# Substitutions in a nanobody against a fibronectin type-III domain-containing protein

The target is a fibronectin type-III domain-containing protein from unclassified Bacteroidota.

Target sequence: MEEPSYREEENTVKPADKEESNADAVEWGPTSTTVTTDSITDISRTSAKAGGYVINPDDDLIITAGVCFSTESNPVAYEDDSFVLQGISDSGEGFTLNLENLAPNTLYYAKAFVAVWTWSNFGLAYGNEVTFTTGQ

Starting nanobody, numbered sequentially along the chain: QVQLVESGGGLVQAGGSLRLSCAASGSIFDNYLMGWYRQAPGKQRELVATIDNDGRTNYADSVKGRFTISRDNAKNTVYLQMNSLKPEDTAVYYCRHNEPLPPRVLSYWGQGTQVTVSS

A model of the two together, with the target as the first chain:
Amino acid sequence: MEEPSYREEENTVKPADKEESNADAVEWGPTSTTVTTDSITDISRTSAKAGGYVINPDDDLIITAGVCFSTESNPVAYEDDSFVLQGISDSGEGFTLNLENLAPNTLYYAKAFVAVWTWSNFGLAYGNEVTFTTGQ
Amino acid sequence: QVQLVESGGGLVQAGGSLRLSCAASGSIFDNYLMGWYRQAPGKQRELVATIDNDGRTNYADSVKGRFTISRDNAKNTVYLQMNSLKPEDTAVYYCRHNEPLPPRVLSYWGQGTQVTVSS
Repeated sequence: MEEPSYREEENTVKPADKEESNADAVEWGPTSTTVTTDSITDISRTSAKAGGYVINPDDDLIITAGVCFSTESNPVAYEDDSFVLQGISDSGEGFTLNLENLAPNTLYYAKAFVAVWTWSNFGLAYGNEVTFTTGQ
Repeated sequence: QVQLVESGGGLVQAGGSLRLSCAASGSIFDNYLMGWYRQAPGKQRELVATIDNDGRTNYADSVKGRFTISRDNAKNTVYLQMNSLKPEDTAVYYCRHNEPLPPRVLSYWGQGTQVTVSS
């Protein structure tokens, strides 16, 4: 079973694969922004509907949000399979994503995530973990 | 492989204006967050302004109303228009490109351009 770790437009590249000698790695810092992970719905043999809800009380700049998922618990965005939302809306809105190309009859773990800029630092938050099993 | 090249610095009298440019080249994704920082001698580098891919901007309090950040995505270039310059704006100005993609953040810096504001 093939499992891409990142699914978006063709021009996406993992940071490590793009890194050259002139880049600095910077640690994530604190943020008041949170996200919850919606229950998974519309589950088929190879797809499911996922989503989340972002709460952004300090109006941090939302840079990316999405859902990461794996056949093992505690998925990690971009290291495990991820779908990301383009043009994320402001705080206080839900978002939905279609997870596609899933293995049939398979248990998955999923978490929503959000990355922000707070003016002081970059912040990353994960939502609660949920599970679902694809159809036969 | 990513290079950021600043230009437009120089010497200007207080009250004057300068426009800085930062051209990005190399293997670059769509920029998520571009910004300008500055560092005066003996001081820590400080954030001046940021602009995202959608054009949303943010500024340090010390420059609000005087400085304007903008971008031209077709040219991969970010600008800093600096008006009503003060001697305390004297610093080396650096362009920064940030890729805050989990699980890490990668940052790229330019070499800097000197801005000197005389009284």

All structures and binding effects described here are computed predictions, not measurements.

## Round 1: Leu33Ser and Pro102Gln

When Leu33Ser and Pro102Gln are applied, predicted binding weakens relative to the starting design, which remains the incumbent (the best design so far). The binder's Leu33, in CDR1, rests against the target's Trp117 and Phe122. Its Pro102, in CDR3, sits among the target's Trp28, Ala77, Tyr78, Phe113 and Leu124.

The variant cannot be placed reliably, so its contacts are unknown. Both substitutions bring polar groups to largely nonpolar surfaces, and either could be responsible.

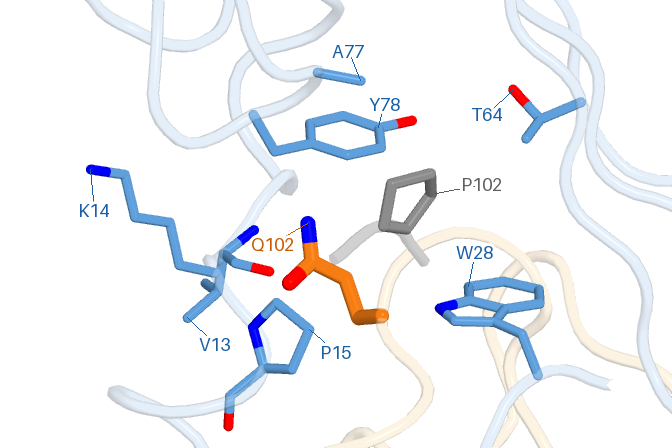
Pro102Gln near the target's Pro15, Trp28, Ala77 and Tyr78, overlaid on the earlier pose, with the old side chain gray, the new one orange and target residues blue. Here and below, any dashes link polar atoms that lie close in one sampled model; only those that persist from model to model count as bonds in the text.

## Round 2: Leu33Tyr and Pro103Met

Carrying Leu33Tyr and Pro103Met, the binder is expected to associate less readily than the incumbent. Pro103, in CDR3, lies against the target's Glu79 and hydrogen-bonds through its backbone to the target's Trp28.

No dependable binding geometry emerges. Tyrosine may be too bulky beside the target's Trp117 and Phe122, or methionine may loosen a loop that proline holds in shape.

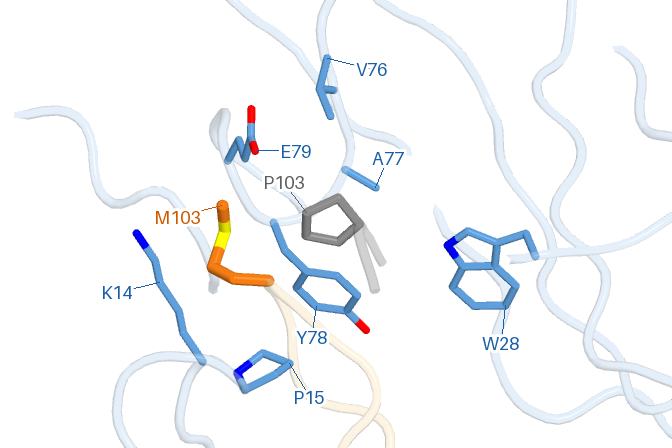
Pro103Met near the target's Trp28, Tyr78 and Glu79, overlaid on the earlier pose.

## Round 3: Tyr32Arg and Leu106Glu

In the variant with Tyr32Arg and Leu106Glu, the predicted interaction is weakened, and neither change is kept. Tyr32, in CDR1, has no consistent partner in the incumbent, while Leu106, in CDR3, only grazes the target's Asp24 and Ala25.

The variant's placement is uncertain, and such sparse contacts explain little. One possibility is that glutamate is unwelcome on this acidic stretch of the target.

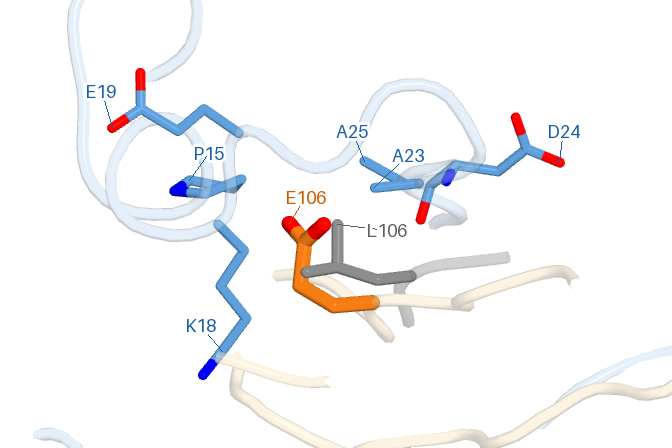
Leu106Glu near the target's Lys18, Glu19, Asp24 and Ala25.

## Round 4: Asp52Tyr

With Asp52Tyr alone, the binder underperforms the incumbent in prediction. Asp52, in CDR2, sits against Leu61 on a target strand.

An aromatic ring might seem a good partner for leucine, yet the variant finds no convincing pose. The likely inference is that this site has too little room for tyrosine.

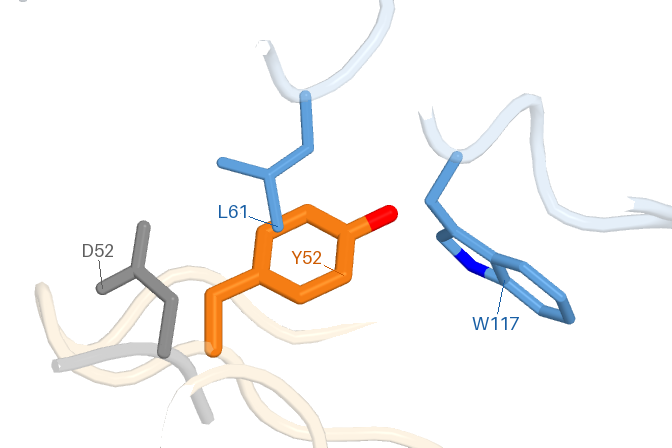
Asp52Tyr beside the target's Leu61 and Trp117.

## Round 5: Leu101Ala and Tyr108His

Leu101Ala with Tyr108His probably impairs binding, so the starting design stays in place. Both positions belong to CDR3: Leu101 touches the target's Pro15 and Tyr78, and Tyr108 covers its Asn22 and Ala23.

The modelled complex is too uncertain to inspect. Both replacements are smaller and offer less nonpolar surface, which may account for the decline.

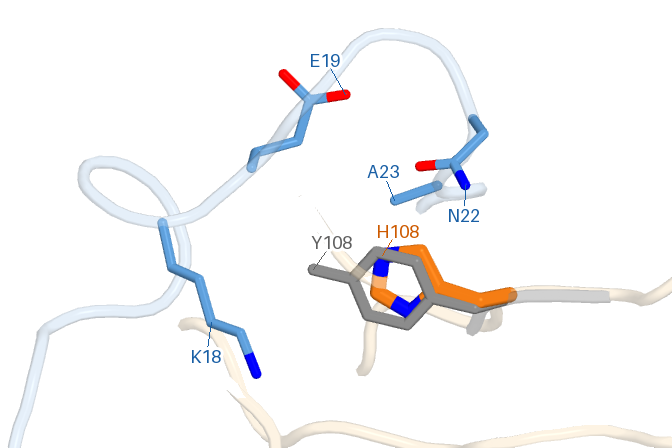
Tyr108His near the target's Asn22 and Ala23, overlaid on the earlier pose.

## Round 6: Asn58Lys and Pro102Gly

If the binder takes on Asn58Lys and Pro102Gly, its predicted engagement is greatly enhanced, and this variant becomes the incumbent. In CDR2, Lys58 lies against the target's Trp119, as asparagine did. Gly102 gives up proline's extensive packing and makes a backbone hydrogen bond to the target's Trp28.

Elsewhere, the binder's Tyr32 now contacts and hydrogen-bonds to the target's Gln86, and Pro103 reaches the target's Tyr78, although Val105 stops packing against the target's Val26. Glycine may let CDR3 settle into a shape that proline forbids, while lysine suits an acidic target. Because they arrive together, neither can take the credit.

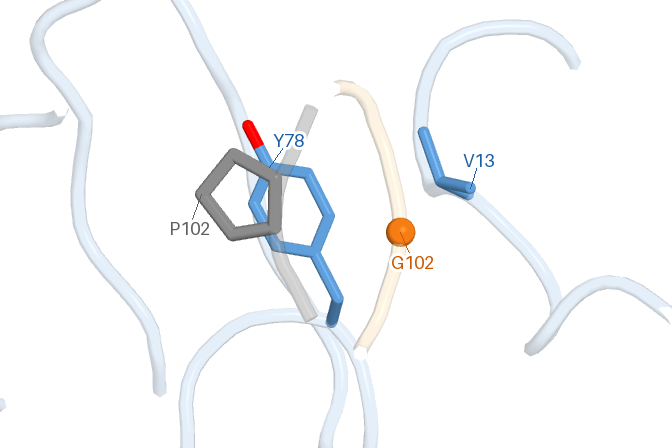
Pro102Gly near the target's Val13 and Tyr78, with the two binders overlaid.

## Round 7: Pro100Arg and Gly102Ile

When Pro100Arg and Gly102Ile are applied, binding should weaken sharply, and the incumbent stands. Pro100, in CDR3, nestles against the target's Trp28 and Ile63, close to the backbone bond made by Gly102.

No trustworthy pose results. Arginine brings a charge to a hydrophobic patch, and isoleucine restricts the backbone far more than glycine does, so either could disturb the loop.

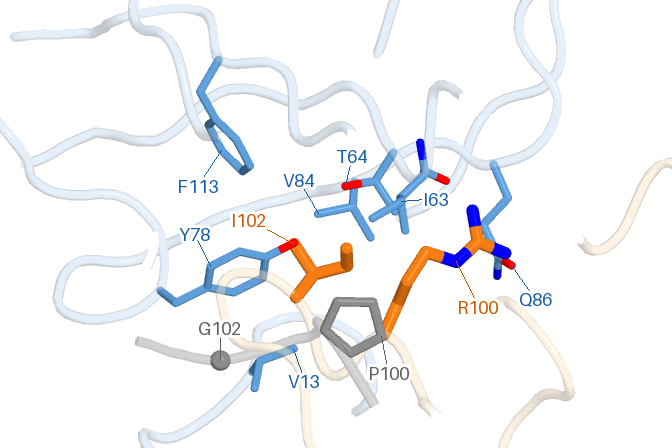
Pro100Arg and Gly102Ile near the target's Ile63, Tyr78, Gln86 and Phe113, overlaid on the earlier pose.

## Round 8: Val105Leu and Ser107Trp

The binder bearing Val105Leu and Ser107Trp is predicted to associate much less readily than the incumbent. These CDR3 positions pair with a target strand through backbone-to-backbone hydrogen bonds, Val105 with Val26 and Ser107 with Asp24. Val105 also leans on the target's Trp28 and Phe122.

The variant has no well-defined placement. Leucine lacks the branch at the beta carbon that favors an extended backbone, and tryptophan may crowd the paired strands.

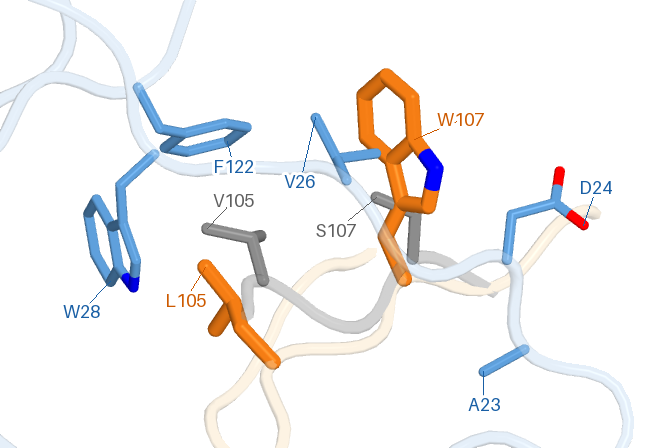
Val105Leu and Ser107Trp near the target's Asp24, Val26, Trp28 and Phe122, overlaid on the earlier pose.

## Round 9: Gly102Ser and Ser107Trp

In the variant with Gly102Ser and Ser107Trp, the computed interaction is severely weakened, and the pair is discarded. The incumbent uses its backbone at both positions, bonding to the target's Trp28 and Asp24 respectively.

Again the binder cannot be positioned with confidence. Trp107 recurring in poor variants makes it a suspect, but even serine could remove flexibility needed at 102.

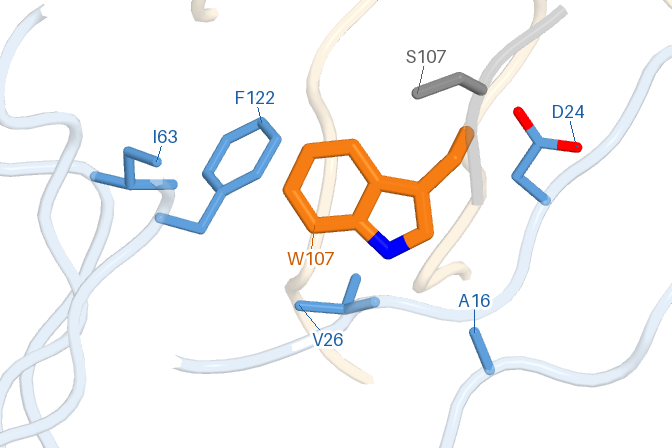
Ser107Trp near the target's Asp24, Val26 and Phe122.

## Round 10: Asp52Glu and Arg56Asn

With Asp52Glu and Arg56Asn, the modelled binder falls far short of the incumbent. Both CDR2 residues make only glancing contact beforehand, Asp52 with the target's Leu61 and Arg56 with its Leu61 and Asp90.

The variant's pose is unresolved, and the old contacts do not explain so large a drop. Electrostatics might: a positive charge disappears and a negative one reaches farther, near the target's Asp59 and Asp60.

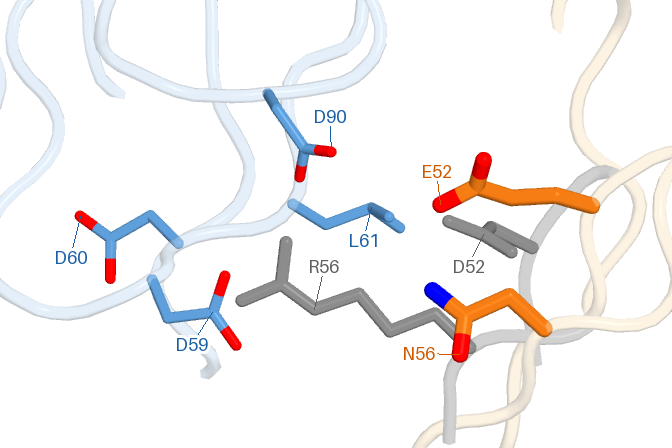
Asp52Glu and Arg56Asn near the target's Asp59, Asp60, Leu61 and Asp90.

## Round 11: Gly102Glu and Tyr108Phe

Gly102Glu with Tyr108Phe probably impairs binding greatly, leaving the incumbent unchanged. Gly102 supplies its backbone bond to the target's Trp28, and Tyr108 lies over the target's Asn22 and Ala23.

No credible arrangement is found. Phenylalanine removes only a hydroxyl, whereas glutamate adds bulk and charge. That makes position 102 the likelier cause, though the pair cannot establish it.

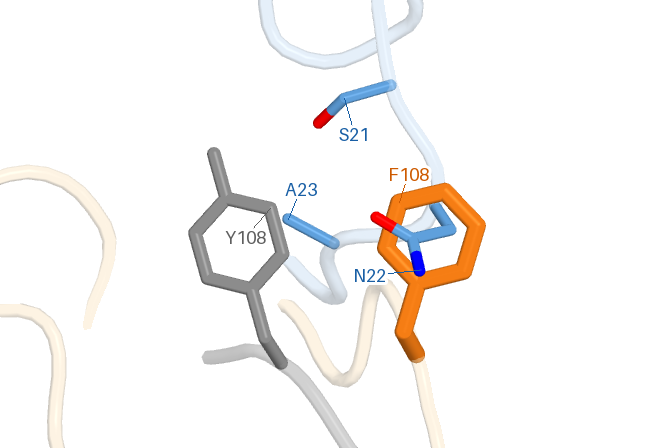
Tyr108Phe near the target's Ser21, Asn22 and Ala23, overlaid on the earlier pose.

## Round 12: Tyr32Thr and Gly102Tyr

If the binder takes on Tyr32Thr and Gly102Tyr, its engagement will likely be heavily impaired, so neither is retained. Tyr32 lies against the target's Ile63 and Gln86 and hydrogen-bonds to the latter, whereas the shorter threonine holds no steady contact.

Tyr102 loses the backbone bond to the target's Trp28 and merely brushes its Tyr78. The binder's Leu101 and Pro103 also come away from the target's Tyr78 and Glu79, respectively. Both CDR1 and CDR3 appear to suffer.

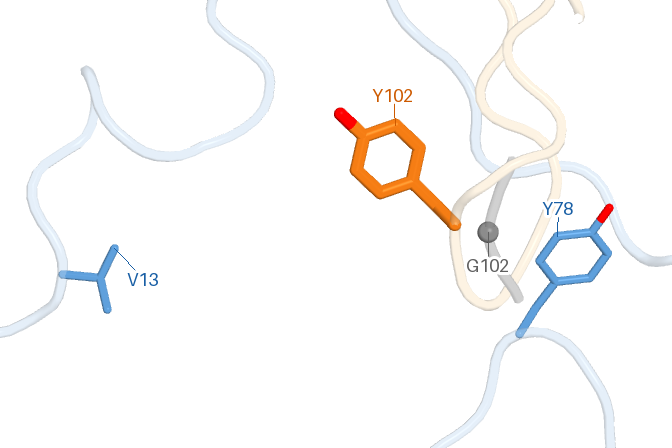
Gly102Tyr near the target's Val13 and Tyr78.

## Round 13: Val105Ile

When Val105Ile is applied, predicted binding strengthens, and the variant becomes the incumbent. Isoleucine preserves the backbone pairing with the target's Val26 and the packing against its Trp28 and Phe122. It also packs against Val26 itself, although the binder's Leu106 loses touch with the target's Ala25.

This isolated substitution suggests that an extra methyl group fills spare hydrophobic space. Unlike leucine, isoleucine does so while keeping valine's strand-favoring beta branch.

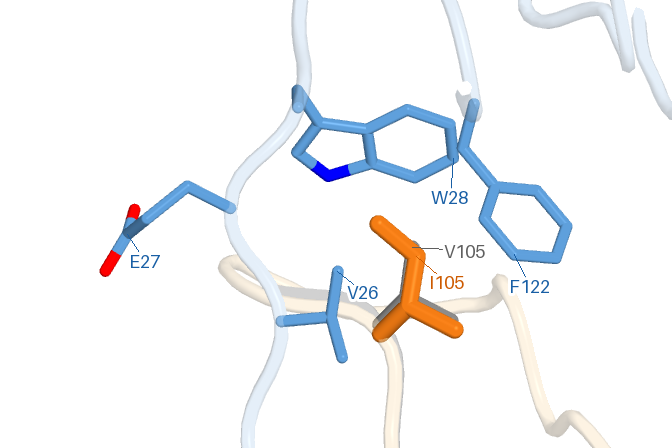
Val105Ile among the target's Val26, Trp28 and Phe122.

## Round 14: Arg104Ser and Leu106Arg

With Arg104Ser and Leu106Arg, the binder is expected to associate far less readily, and the incumbent holds. Arg104, in CDR3, lies along the target's Ala25 and Glu27, forming a salt bridge with Glu27. Serine only skims the target's Val26 and Trp28.

Leu106 rests on the target's Lys18 and Ala23, while Arg106 makes faint contact with its Ala23 and Asp24. The binder shifts, and its Pro103 leaves the target's Glu79. Moving the positive charge along the loop apparently replaces neither the salt bridge nor the packing.

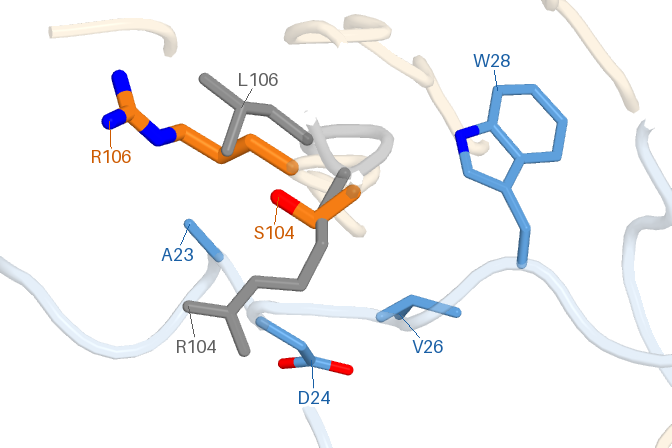
Arg104Ser and Leu106Arg near the target's Ala23, Asp24, Val26 and Trp28, with the two binders overlaid.

## Round 15: Gly55Arg and Tyr108Val

In the variant with Gly55Arg and Tyr108Val, the predicted interaction is greatly weakened, and both are dropped. Position 55, in CDR2, has no lasting target contact with either residue. Val108 still touches the target's Asn22 and Ala23, but the binder as a whole moves.

The binder's Trp109 gains a backbone bond to the target's Asn22 as its Val2 loses one, and Pro103 separates from the target's Tyr78 and Glu79. Either a smaller side chain at 108 or a stiffer CDR2 could cause this rearrangement.

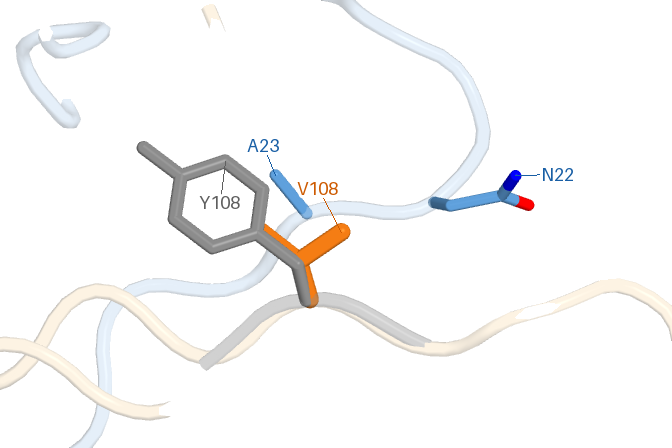
Tyr108Val beside the target's Asn22 and Ala23, with the two binders overlaid.

## Round 16: Asn31Asp

With Asn31Asp, the binder is predicted to underperform the incumbent and is set aside. Asn31, in CDR1, rests against the target's Gln86. Aspartate does not maintain that contact, and the binder's Pro103 also slips off the target's Glu79.

The two side chains are almost the same size, so the inference points to chemistry: a neutral amide seems to suit this acidic target better than a carboxylate.

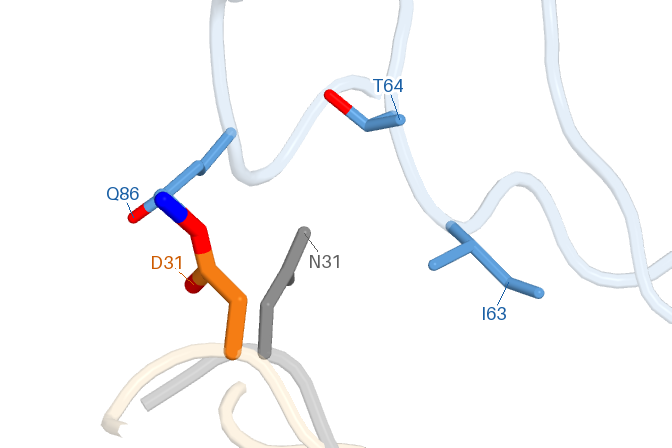
Asn31Asp near the target's Ile63, Thr64 and Gln86.

## Round 17: Ile105Thr and Leu106Phe

Ile105Thr with Leu106Phe probably harms binding severely, and the incumbent remains. Ile105 fits against the target's Val26, Trp28 and Phe122, while Leu106 meets its Lys18 and Ala23.

The variant cannot be seated reliably. Threonine keeps the beta branch but puts a hydroxyl into a hydrophobic cluster, so branching alone may be insufficient. The larger ring at 106 could also interfere.

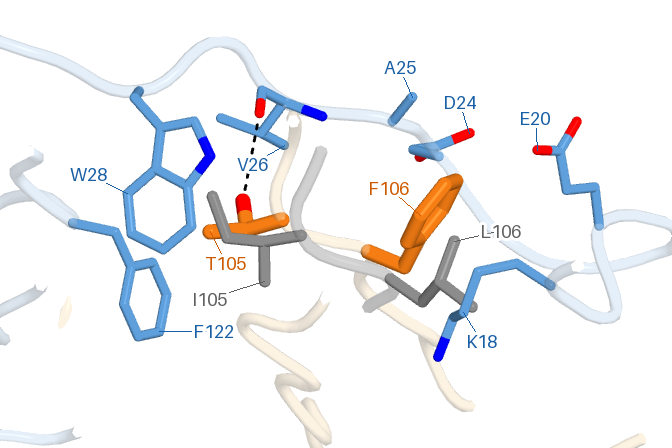
Ile105Thr and Leu106Phe near the target's Lys18, Ala25, Val26, Trp28 and Phe122.

## Round 18: Asp52Thr and Pro100Ile

If the binder takes on Asp52Thr and Pro100Ile, its engagement will likely be enhanced, and this variant replaces the incumbent. Thr52 packs against the target's Leu61, which aspartate was only grazing. Ile100 keeps proline's contact with the target's Trp28 and exchanges Ile63 and Phe122 for Tyr78.

The binder's Lys58 gains a salt bridge to the target's Asp59. In return, Gly102 loses its bond to the target's Trp28, Pro103 leaves Tyr78, and Arg104 stops packing on Glu27. Removing a negative charge may help Lys58 reach its partner, and isoleucine suits the aromatic patch, but their contributions cannot be separated.

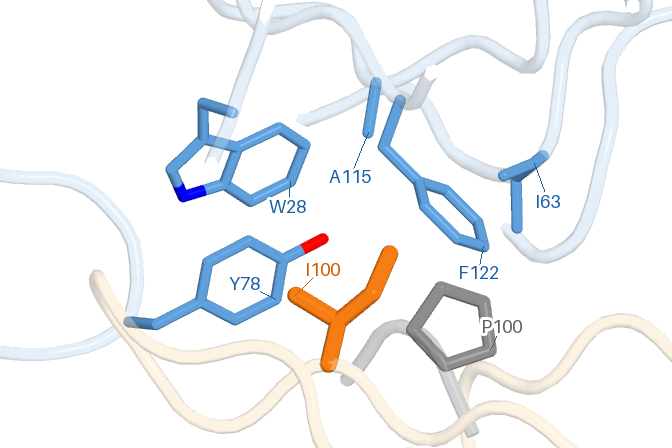
Pro100Ile among the target's Trp28, Ile63, Tyr78 and Phe122.

## The resulting design

The best design overall carries Asp52Thr, Asn58Lys, Pro100Ile, Pro102Gly and Val105Ile. It is predicted to bind far better than the start, with moderate confidence in the modelled interface.

Final nanobody: QVQLVESGGGLVQAGGSLRLSCAASGSIFDNYLMGWYRQAPGKQRELVATITNDGRTKYADSVKGRFTISRDNAKNTVYLQMNSLKPEDTAVYYCRHNEILGPRILSYWGQGTQVTVSS

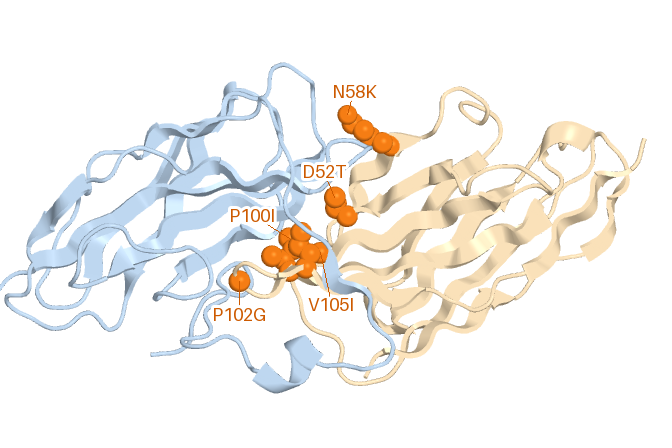
The whole final complex, with the target pale blue, the binder pale orange and side chains that differ from the start as orange spheres.

## What this target wants from a binder

The predictions favor a CDR3 that pairs with a target strand, with binder positions 105 and 107 bonding to the backbone of Val26 and Asp24. Position 105 does best with a hydrophobic, beta-branched side chain, isoleucine over valine, against the target's Val26, Trp28 and Phe122. The best design keeps a small serine at 107, with Leu106 and Tyr108 covering the target's Asn22, Ala23 and Ala25.

Earlier in the loop, the predictions favor a nonpolar residue at 100, against the target's Trp28 and Tyr78, and glycine at 102. Every replacement of that glycine fares much worse, though always alongside another change. Since its hydrogen bond is ultimately lost, its value may lie in flexibility or small size. The neighboring Pro103 retains a backbone bond to the target's Trp28.

Outside CDR3, the binder's Leu33 and framework Leu47 cover the aromatic surface formed by the target's Trp117, Trp119 and Phe122. In CDR2, the favored combination is a compact, neutral residue at 52 against the target's Leu61, lysine at 58 bridging to its Asp59, and Arg56 bonding to the backbone of its Ile62.

The clearest things to avoid, each tested alone, are tyrosine at binder position 52 and aspartate at 31. Paired substitutions also caution, less decisively, against added negative charge, polar groups at 33, 100 or 105, tryptophan at 107, and giving up Tyr32, Arg56 or Arg104.